# Binder design against a DUF3088 domain-containing protein

The target is a DUF3088 domain-containing protein from Alphaproteobacteria.

Target sequence: MNATQDRLFLLKQGFESPDYPGQRFFCWHCALLDGLLLTYPELTRKLSVERIEWSGPRKKIIALVGENNQSLPLLLLPQGETSVHQTGVFDGRSFISDKDAILQLLAERHGFPRLFPG

Starting minibinder sequence: NNFDKFIKKEAKKGPQYALALYLYFYKYYLDEEDEEMVEYFKEKALEYYSQEEIDEKLEAAEEQ

Modelled complex:
Amino acid sequence: MNATQDRLFLLKQGFESPDYPGQRFFCWHCALLDGLLLTYPELTRKLSVERIEWSGPRKKIIALVGENNQSLPLLLLPQGETSVHQTGVFDGRSFISDKDAILQLLAERHGFPRLFPG
Amino acid sequence: NNFDKFIKKEAKKGPQYALALYLYFYKYYLDEEDEEMVEYFKEKALEYYSQEEIDEKLEAAEEQ
Repeated sequence: MNATQDRLFLLKQGFESPDYPGQRFFCWHCALLDGLLLTYPELTRKLSVERIEWSGPRKKIIALVGENNQSLPLLLLPQGETSVHQTGVFDGRSFISDKDAILQLLAERHGFPRLFPG
Repeated sequence: NNFDKFIKKEAKKGPQYALALYLYFYKYYLDEEDEEMVEYFKEKALEYYSQEEIDEKLEAAEEQ
């Protein structure tokens, strides 16, 4: 359990749908975040990253942030911590479900590059 | 090319985001063994990093 680290949840990429056999799909926001983790591996030491399957129920996500907040990417803050960038609270725990807000938190707490204003 | 539209949009926010996506898809297609897509994304990533730097980042990520 990474109770003292920010926890980033990303959709596992290149997923298939039974309705489109042989086709691969991507979540662009999750791909960007995965790419930043690759670009700056030295900045990931205090960040927990988990990848979630597209298919099937997202039981872990539902348990952490509720059934109405299942979108990915998602960043969960440690218990008792808050951020001006958070987008919600579930069961007393703060989370961020907006890609740009996640990027701002990563810049501030983990040293990732900042967004260009615009 | 579906990738170009999205990557071009993110590049307006900073060149580091285009690079992040090029590096991500380079790794993705290396793992998929798709030689055509590997070459495409390799050429794009090489505009920013040397092959040695790309290899170091992929190696570091696998050690996590």

All structures and binding outcomes here are computed predictions rather than measurements.

## Trial 1: p.Ala60Leu

Ala60, in the binder's fourth helix, rests against target Pro41. After p.Ala60Leu, the predicted affinity for the target is about the same, so the starting design remains the parent sequence. Leucine meets the same proline and finds no new partner, which suggests that alanine already supplies what this contact can use.

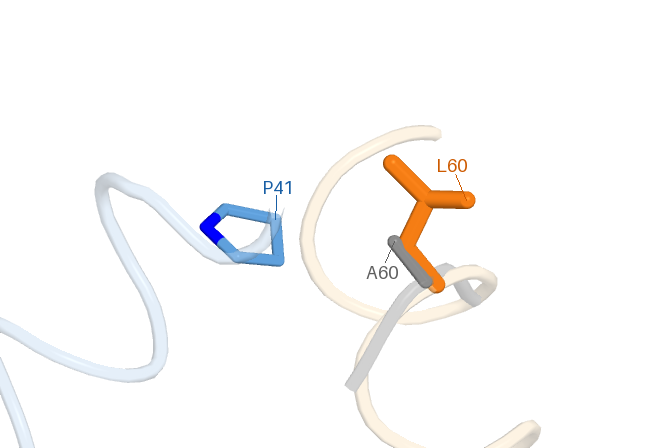
Close-up of p.Ala60Leu beside target Pro41, with the old side chain in gray, the new one in orange and target residues in blue. Throughout, dashed lines are the polar contacts of just the one model drawn; the discussion ignores those that don't recur across predictions.

## Trial 2: p.Tyr29Lys

Tyr29, in the binder's second helix, only grazes target Phe26. Compared with the parent sequence, p.Tyr29Lys produces looser predicted binding and is dropped.

Lysine makes no lasting contact with the target. Binder Leu21 loses target Ala31, binder Tyr28 loses target Gly14, and binder Gln16 loses its hydrogen bond to the target's Arg114 backbone. New packing against target Trp28, Tyr40 and Leu103 apparently does not compensate. The tyrosine may help by positioning its neighbours.

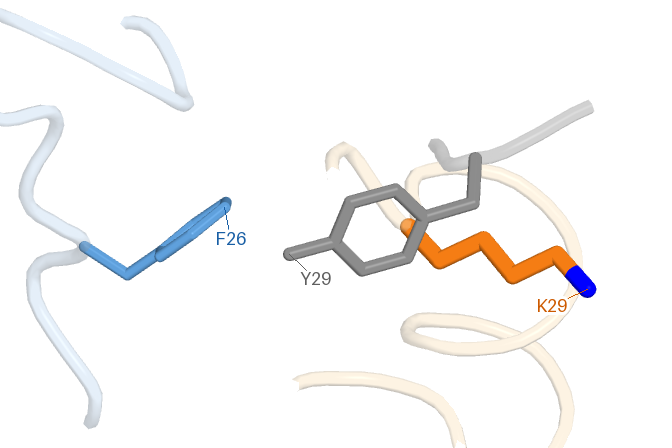
Close-up of p.Tyr29Lys with target Phe26.

## Trial 3: p.Lys12Thr

Lys12, in the binder's first helix, has no persistent partner on the target. Following p.Lys12Thr, the binder is predicted to bind about as strongly as before, and the change is not kept. Threonine brushes target Phe116, and binder Tyr17 gains a hydrogen bond to the target's Leu115 backbone. Position 12 is probably too peripheral to matter much.

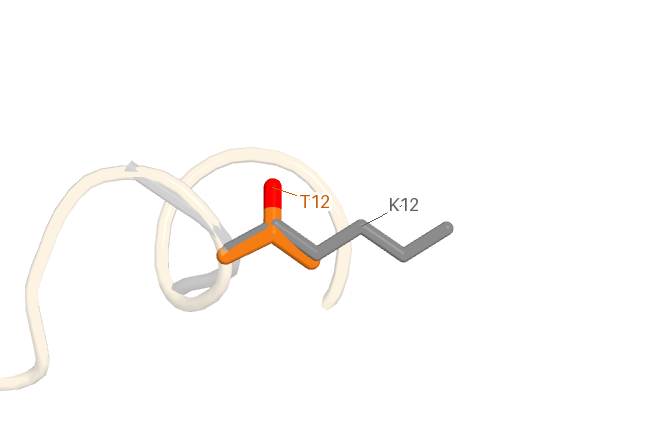
Close-up of p.Lys12Thr, with no target residue near enough to be drawn.

## Trial 4: p.Glu10His

Glu10, in the binder's first helix, forms a salt bridge with target Lys99. With p.Glu10His in place, modelled binding is about the same as for the parent sequence, which is retained.

Histidine has no steady target contact, and binder Lys13 and Gln16 lose their hold on parts of the target's Pro113–Phe116 loop. Meanwhile, binder Phe3 gains target Phe26 and binder Gln16 gains target Leu115. Either the new packing offsets the losses, or the salt bridge contributes little, as is common when water competes for the charges.

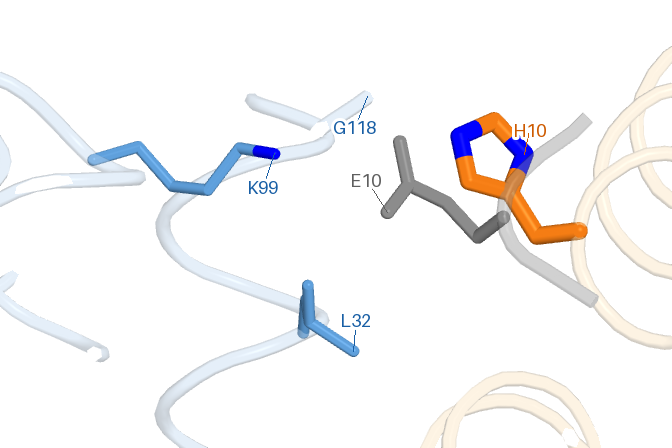
Close-up of p.Glu10His with target Leu32, Lys99 and Gly118.

## Trial 5: p.Glu32Tyr

Glu32, in the binder's second helix, pairs its negative charge with Arg24 in a target loop. In the p.Glu32Tyr variant, predicted recognition of the target roughly equals that of the parent sequence, so glutamate stays. Tyrosine lies against the arginine, and binder Tyr17 gains a hydrogen bond to the target's Leu115 backbone. The charge pair appears to be dispensable.

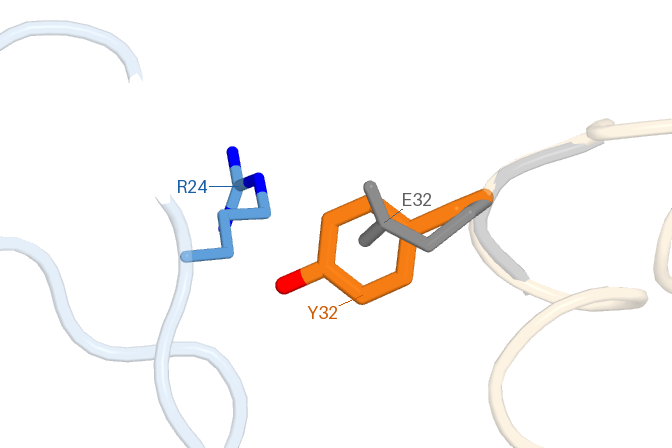
Close-up of p.Glu32Tyr with target Arg24.

## Trial 6: p.Leu19Ala

Leu19, in the binder's second helix, makes only glancing contact with target Thr39. With p.Leu19Ala, the computed binding strength goes up, and this variant becomes the parent sequence.

Alanine has no steady contact with the target, so the contacts do not explain the gain. One possibility is that a small, helix-favoring residue lets this helix settle more comfortably against the target.

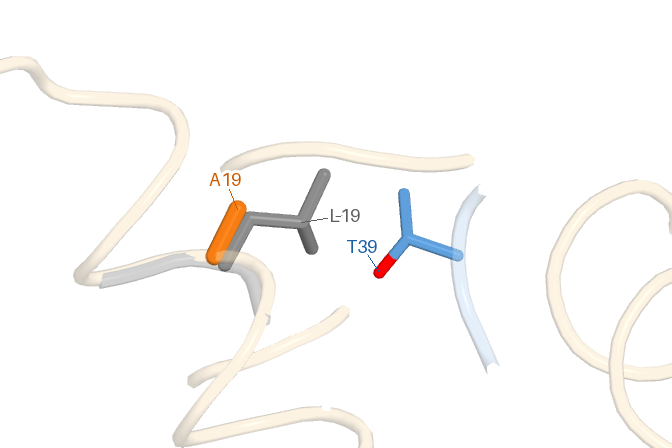
Close-up of p.Leu19Ala with target Thr39.

## Trial 7: p.Lys27Tyr

Binder Lys27, further along the second helix, lies against target Leu38. After p.Lys27Tyr, the predicted affinity is higher, and the change joins Ala19 in the parent sequence.

Tyrosine keeps the Leu38 contact, and its broad ring plausibly covers a leucine better than a flexible, charged chain does. More distant shifts may also contribute: binder Asn2 reaches target Trp28 and binder Tyr17 reaches target Leu103. The gain comes even though binder Phe25 leaves target Trp28 and binder Glu10 approaches the like-charged target Asp100.

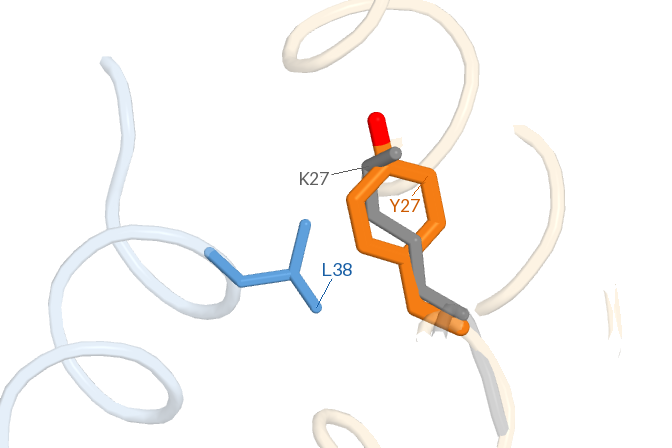
Close-up of p.Lys27Tyr with target Leu38.

## Trial 8: p.Tyr28Phe

Tyr28, in the binder's second helix, sits against the target's loop residues Gly14 and Phe26. Relative to the parent sequence, p.Tyr28Phe produces essentially equivalent predicted binding and is not adopted. Phenylalanine keeps the same partners. Since it differs from tyrosine only in lacking the hydroxyl, the ring probably does the useful work.

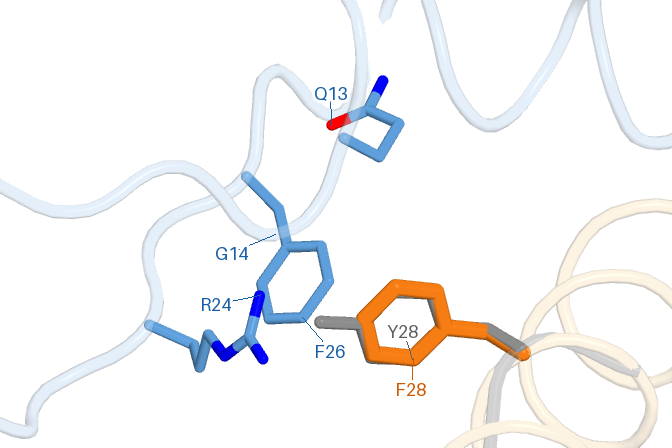
Close-up of p.Tyr28Phe with target Gln13, Gly14, Arg24 and Phe26.

## Trial 9: p.Gln16Met

Gln16, early in the binder's second helix, touches target Pro113 and hydrogen-bonds to the backbone of target Arg114. Following p.Gln16Met, the binder is predicted to bind more weakly, so the change is discarded. Methionine cannot make that hydrogen bond and only skims target Tyr40 and Pro113. The likely problem is that it gives up glutamine's interactions without supplying firm packing in return.

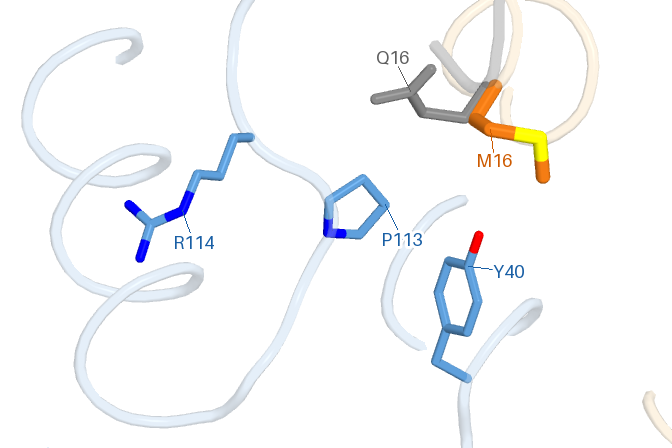
Close-up of p.Gln16Met with target Tyr40, Pro113 and Arg114.

## Trial 10: p.Tyr24Leu

Tyr24, in the middle of the binder's second helix, spans target Ala31 and Asp34 in a helix and target Gln13 in a loop. With p.Tyr24Leu in place, predicted binding is weaker than for the parent sequence, and tyrosine stays.

Leucine retains Ala31 and Asp34 but misses Gln13. Contacts around target Trp28 also reshuffle, and binder Phe6 loses target His29. A flat ring seems to bridge the target's helix and loop better than a branched aliphatic side chain.

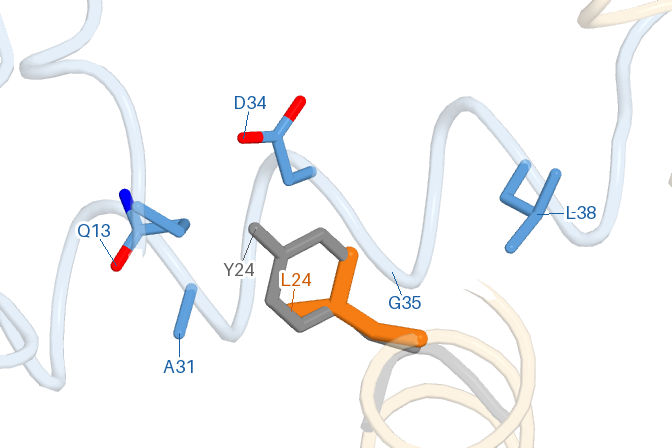
Close-up of p.Tyr24Leu with target Gln13, Ala31, Asp34, Gly35 and Leu38.

## Trial 11: p.Asn2Ile

Asn2, at the start of the binder's first helix, leans on target Trp28. In the p.Asn2Ile variant, modelled recognition is poorer than in the parent sequence, and the change is dropped.

Despite being more hydrophobic, isoleucine hardly reaches the tryptophan. Binder Glu10 also loses target Leu32, and binder Tyr17 loses target Leu103. Asparagine often stabilizes the beginning of a helix, so replacing it may alter how the first helix sits.

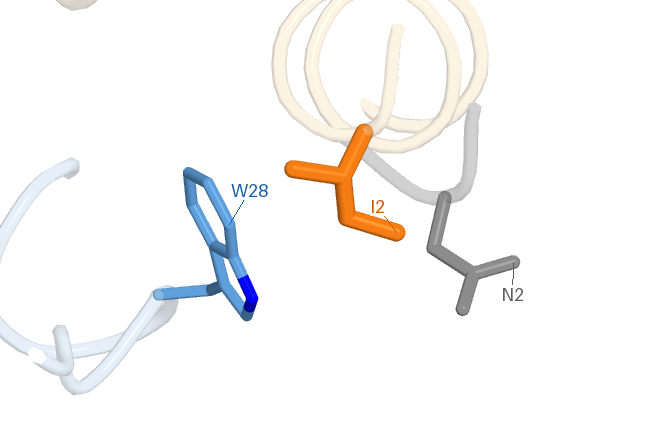
Close-up of p.Asn2Ile with target Trp28, showing the old binder laid onto the new pose.

## Trial 12: p.Phe6Leu

Phe6, in the binder's first helix, nestles against target Trp28 and His29. With p.Phe6Leu, the computed binding strength goes down, so the parent sequence is unchanged.

Leucine keeps Trp28 but loses His29. Binder Asn2 also comes away from target Trp28, and binder Glu10 from target Leu32. Phenylalanine's larger face probably suits these neighbouring target rings and helps hold the first helix against them.

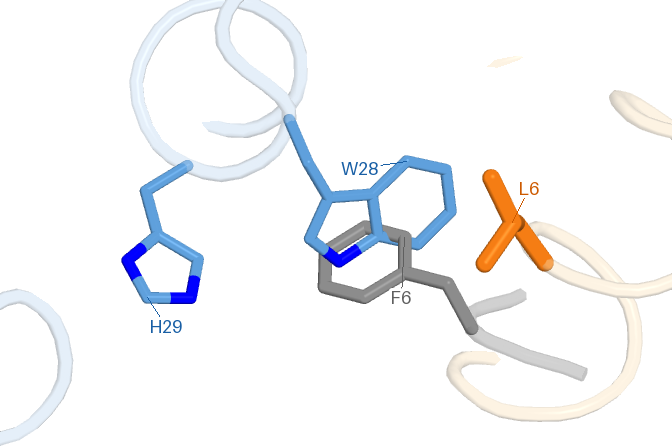
Close-up of p.Phe6Leu with target Trp28 and His29.

## Trial 13: p.Tyr24Asp

This trial returns to binder Tyr24 and its contacts with target Gln13, Ala31 and Asp34. After p.Tyr24Asp, the predicted affinity is far lower, and the change is discarded.

The variant cannot be placed on the target with confidence, so its contacts are unknown. In the parent sequence's arrangement, aspartate would remove the ring and put a negative charge near target Asp34. Lost packing together with repulsion is a plausible explanation.

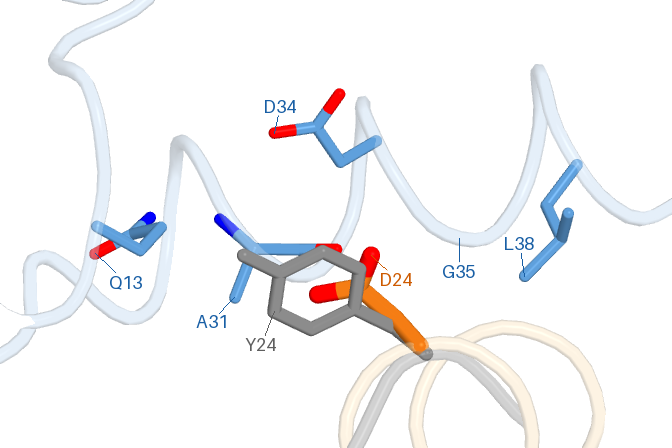
Close-up of p.Tyr24Asp laid onto the earlier design's pose, with target Gln13, Ala31, Asp34, Gly35 and Leu38.

## Trial 14: p.Gln16Val

Binder Gln16 still contacts target Pro113 and hydrogen-bonds to the target's Arg114 backbone. Compared with the parent sequence, p.Gln16Val produces tighter predicted binding and is carried forward alongside Ala19 and Tyr27.

Valine sits firmly against target Tyr40 and Pro113. Binder Tyr24 gains target Leu38, while binder Tyr17 loses a hydrogen bond to the target's Leu115 backbone. Neither valine nor methionine can hydrogen-bond to Arg114 through its side chain, so their opposite outcomes point to shape: the compact residue appears to fit where the long, flexible one does not.

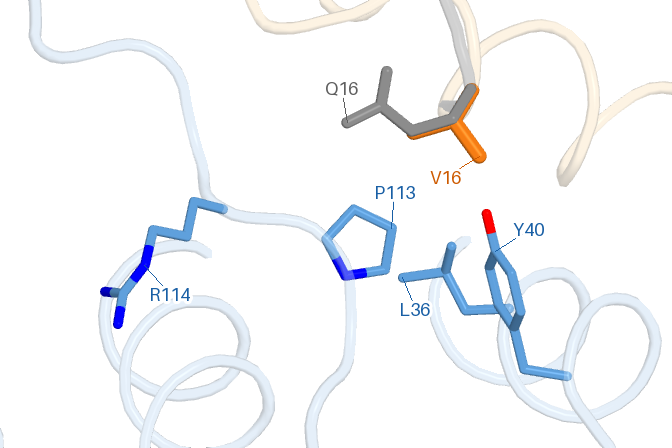
Close-up of p.Gln16Val with target Leu36, Tyr40, Pro113 and Arg114.

## Trial 15: p.Tyr24His

Binder Tyr24 now touches target Leu38 as well as Gln13, Ala31 and Asp34. Following p.Tyr24His, the binder is predicted to bind about as strongly as before, and tyrosine is retained.

Histidine lets go of Leu38 but keeps the other partners, including Gln13, which leucine misses. Together with the leucine and aspartate results, this suggests that the site favors a flat ring and accepts a smaller, more polar one.

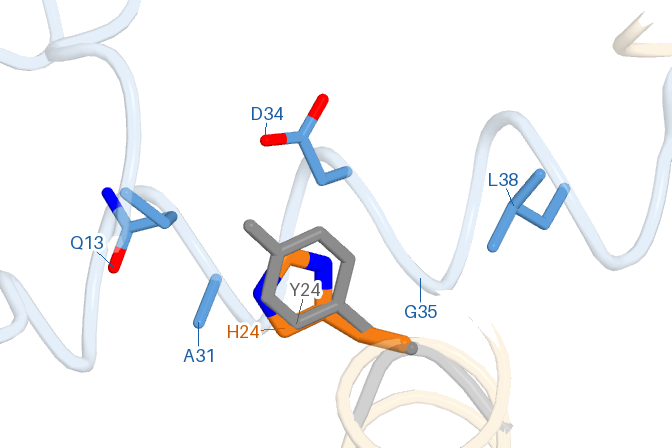
Close-up of p.Tyr24His with target Gln13, Ala31, Asp34, Gly35 and Leu38.

## Trial 16: p.Tyr28Gln

Binder Tyr28 continues to rest on target Gly14 and Phe26. With p.Tyr28Gln in place, modelled binding is much weaker than for the parent sequence, so the change is dropped.

Glutamine keeps Phe26 and forms a backbone-mediated hydrogen bond with target Arg24, but loses Gly14. Other packing rearranges, with binder Leu23 leaving target Thr39 and binder Tyr24 exchanging target Leu38 for Gly35. Because phenylalanine is tolerated here, the missing ring is the likely cause. Glycine has no side chain, so a ring can lie close against its backbone.

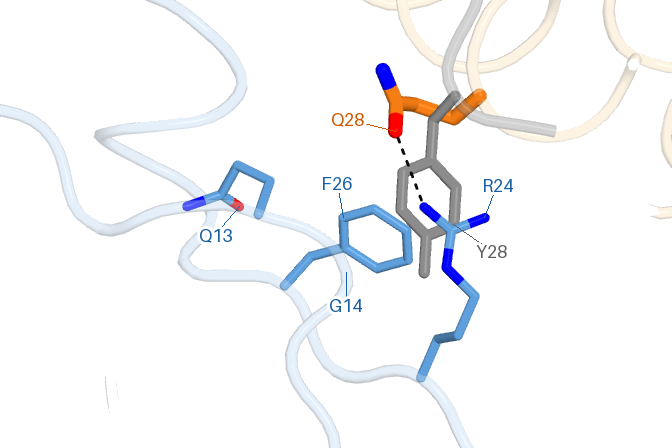
Close-up of p.Tyr28Gln with target Gln13, Gly14, Arg24 and Phe26.

## Trial 17: p.Leu23Phe

Leu23, in the binder's second helix, fits against target Leu38 and Thr39. In the p.Leu23Phe variant, predicted recognition is poorer than in the parent sequence, and leucine stays.

Phenylalanine keeps only Leu38. Binder Lys57 loses its hydrogen bond to the target's Thr39 backbone, and binder Tyr24 loses target Leu38. At target Leu115, binder Tyr17 gains a backbone hydrogen bond while binder Lys13 loses its packing. The ring is probably too bulky for this spot and disturbs its neighbours.

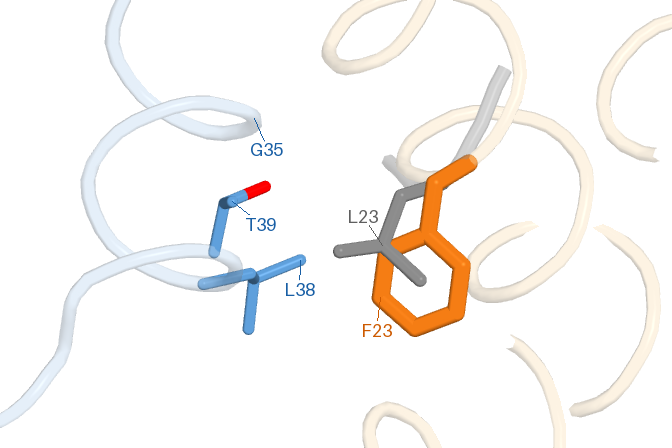
Close-up of p.Leu23Phe with target Gly35, Leu38 and Thr39.

## Trial 18: p.Glu32Leu

Binder Glu32 still forms its salt bridge with target Arg24. With p.Glu32Leu, the computed binding strength stays roughly level, and the change is not kept. Leucine is uncharged and only brushes the arginine. As with tyrosine, losing the charge pair seems to cost little.

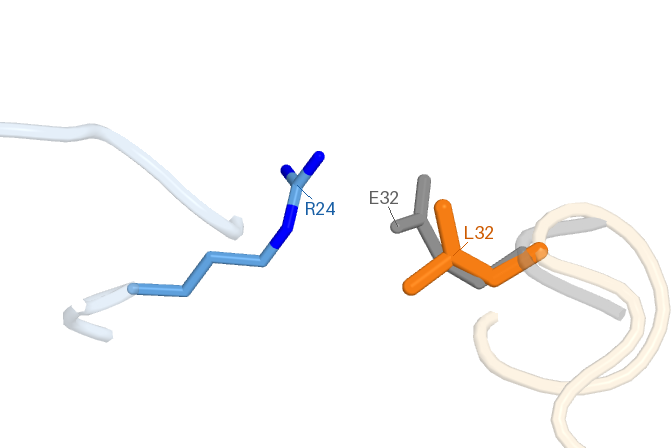
Close-up of p.Glu32Leu with target Arg24.

## Trial 19: p.Glu32Val

This change also replaces binder Glu32, the salt-bridge partner of target Arg24. After p.Glu32Val, the predicted affinity is about the same, so the parent sequence stands. Valine has no lasting target contact, although binder Tyr28 now hydrogen-bonds to the arginine. With tyrosine, leucine and valine all tolerated, position 32 appears to contribute little.

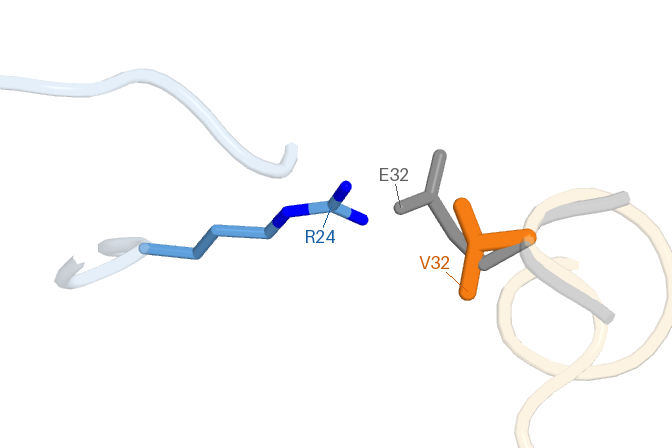
Close-up of p.Glu32Val with target Arg24.

## The resulting design

The best design overall is the one from trial 14, which carries p.Gln16Val, p.Leu19Ala and p.Lys27Tyr. It is predicted to bind far better than the starting design, and its interface is modelled with confidence.

Final sequence: NNFDKFIKKEAKKGPVYAAALYLYFYYYYLDEEDEEMVEYFKEKALEYYSQEEIDEKLEAAEEQ

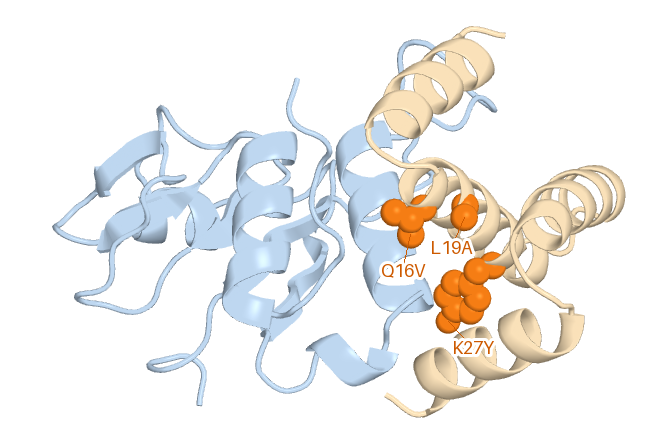
The whole final complex, with the target in pale blue, the binder in pale orange and the side chains that differ from the start as orange spheres.

## What this target wants from a binder

The predictions favor close, largely nonpolar packing by the binder's second helix along the target's Trp28–Thr39 stretch and the loops beside it. They favor a ring at binder position 24 (tyrosine or histidine) to reach target Gln13, and another at position 28 (tyrosine or phenylalanine) to cover target Gly14 and Phe26. Binder Tyr27 is preferred over lysine against target Leu38, and Tyr29 is worth keeping despite its slight direct contact. Binder Tyr17, Ala20, Leu21 and Phe25 also line the modelled interface, though no trial tests them.

Elsewhere on that helix, the predictions favor less bulk: valine at position 16 against target Tyr40 and Pro113, alanine at 19, and leucine over phenylalanine at 23. In the first helix, they favor keeping Asn2 and Phe6 against target Trp28, with Phe6 also reaching target His29. Binder positions 10, 12, 32 and 60 tolerate the changes tried, including the loss of salt bridges.

Above all, the predictions argue against a negative charge at binder position 24, beside target Asp34, and against trading the ring at position 28 for a flexible polar chain. They also discourage adding hydrophobicity without regard to shape, as binder Ile2, Met16 and Phe23 illustrate.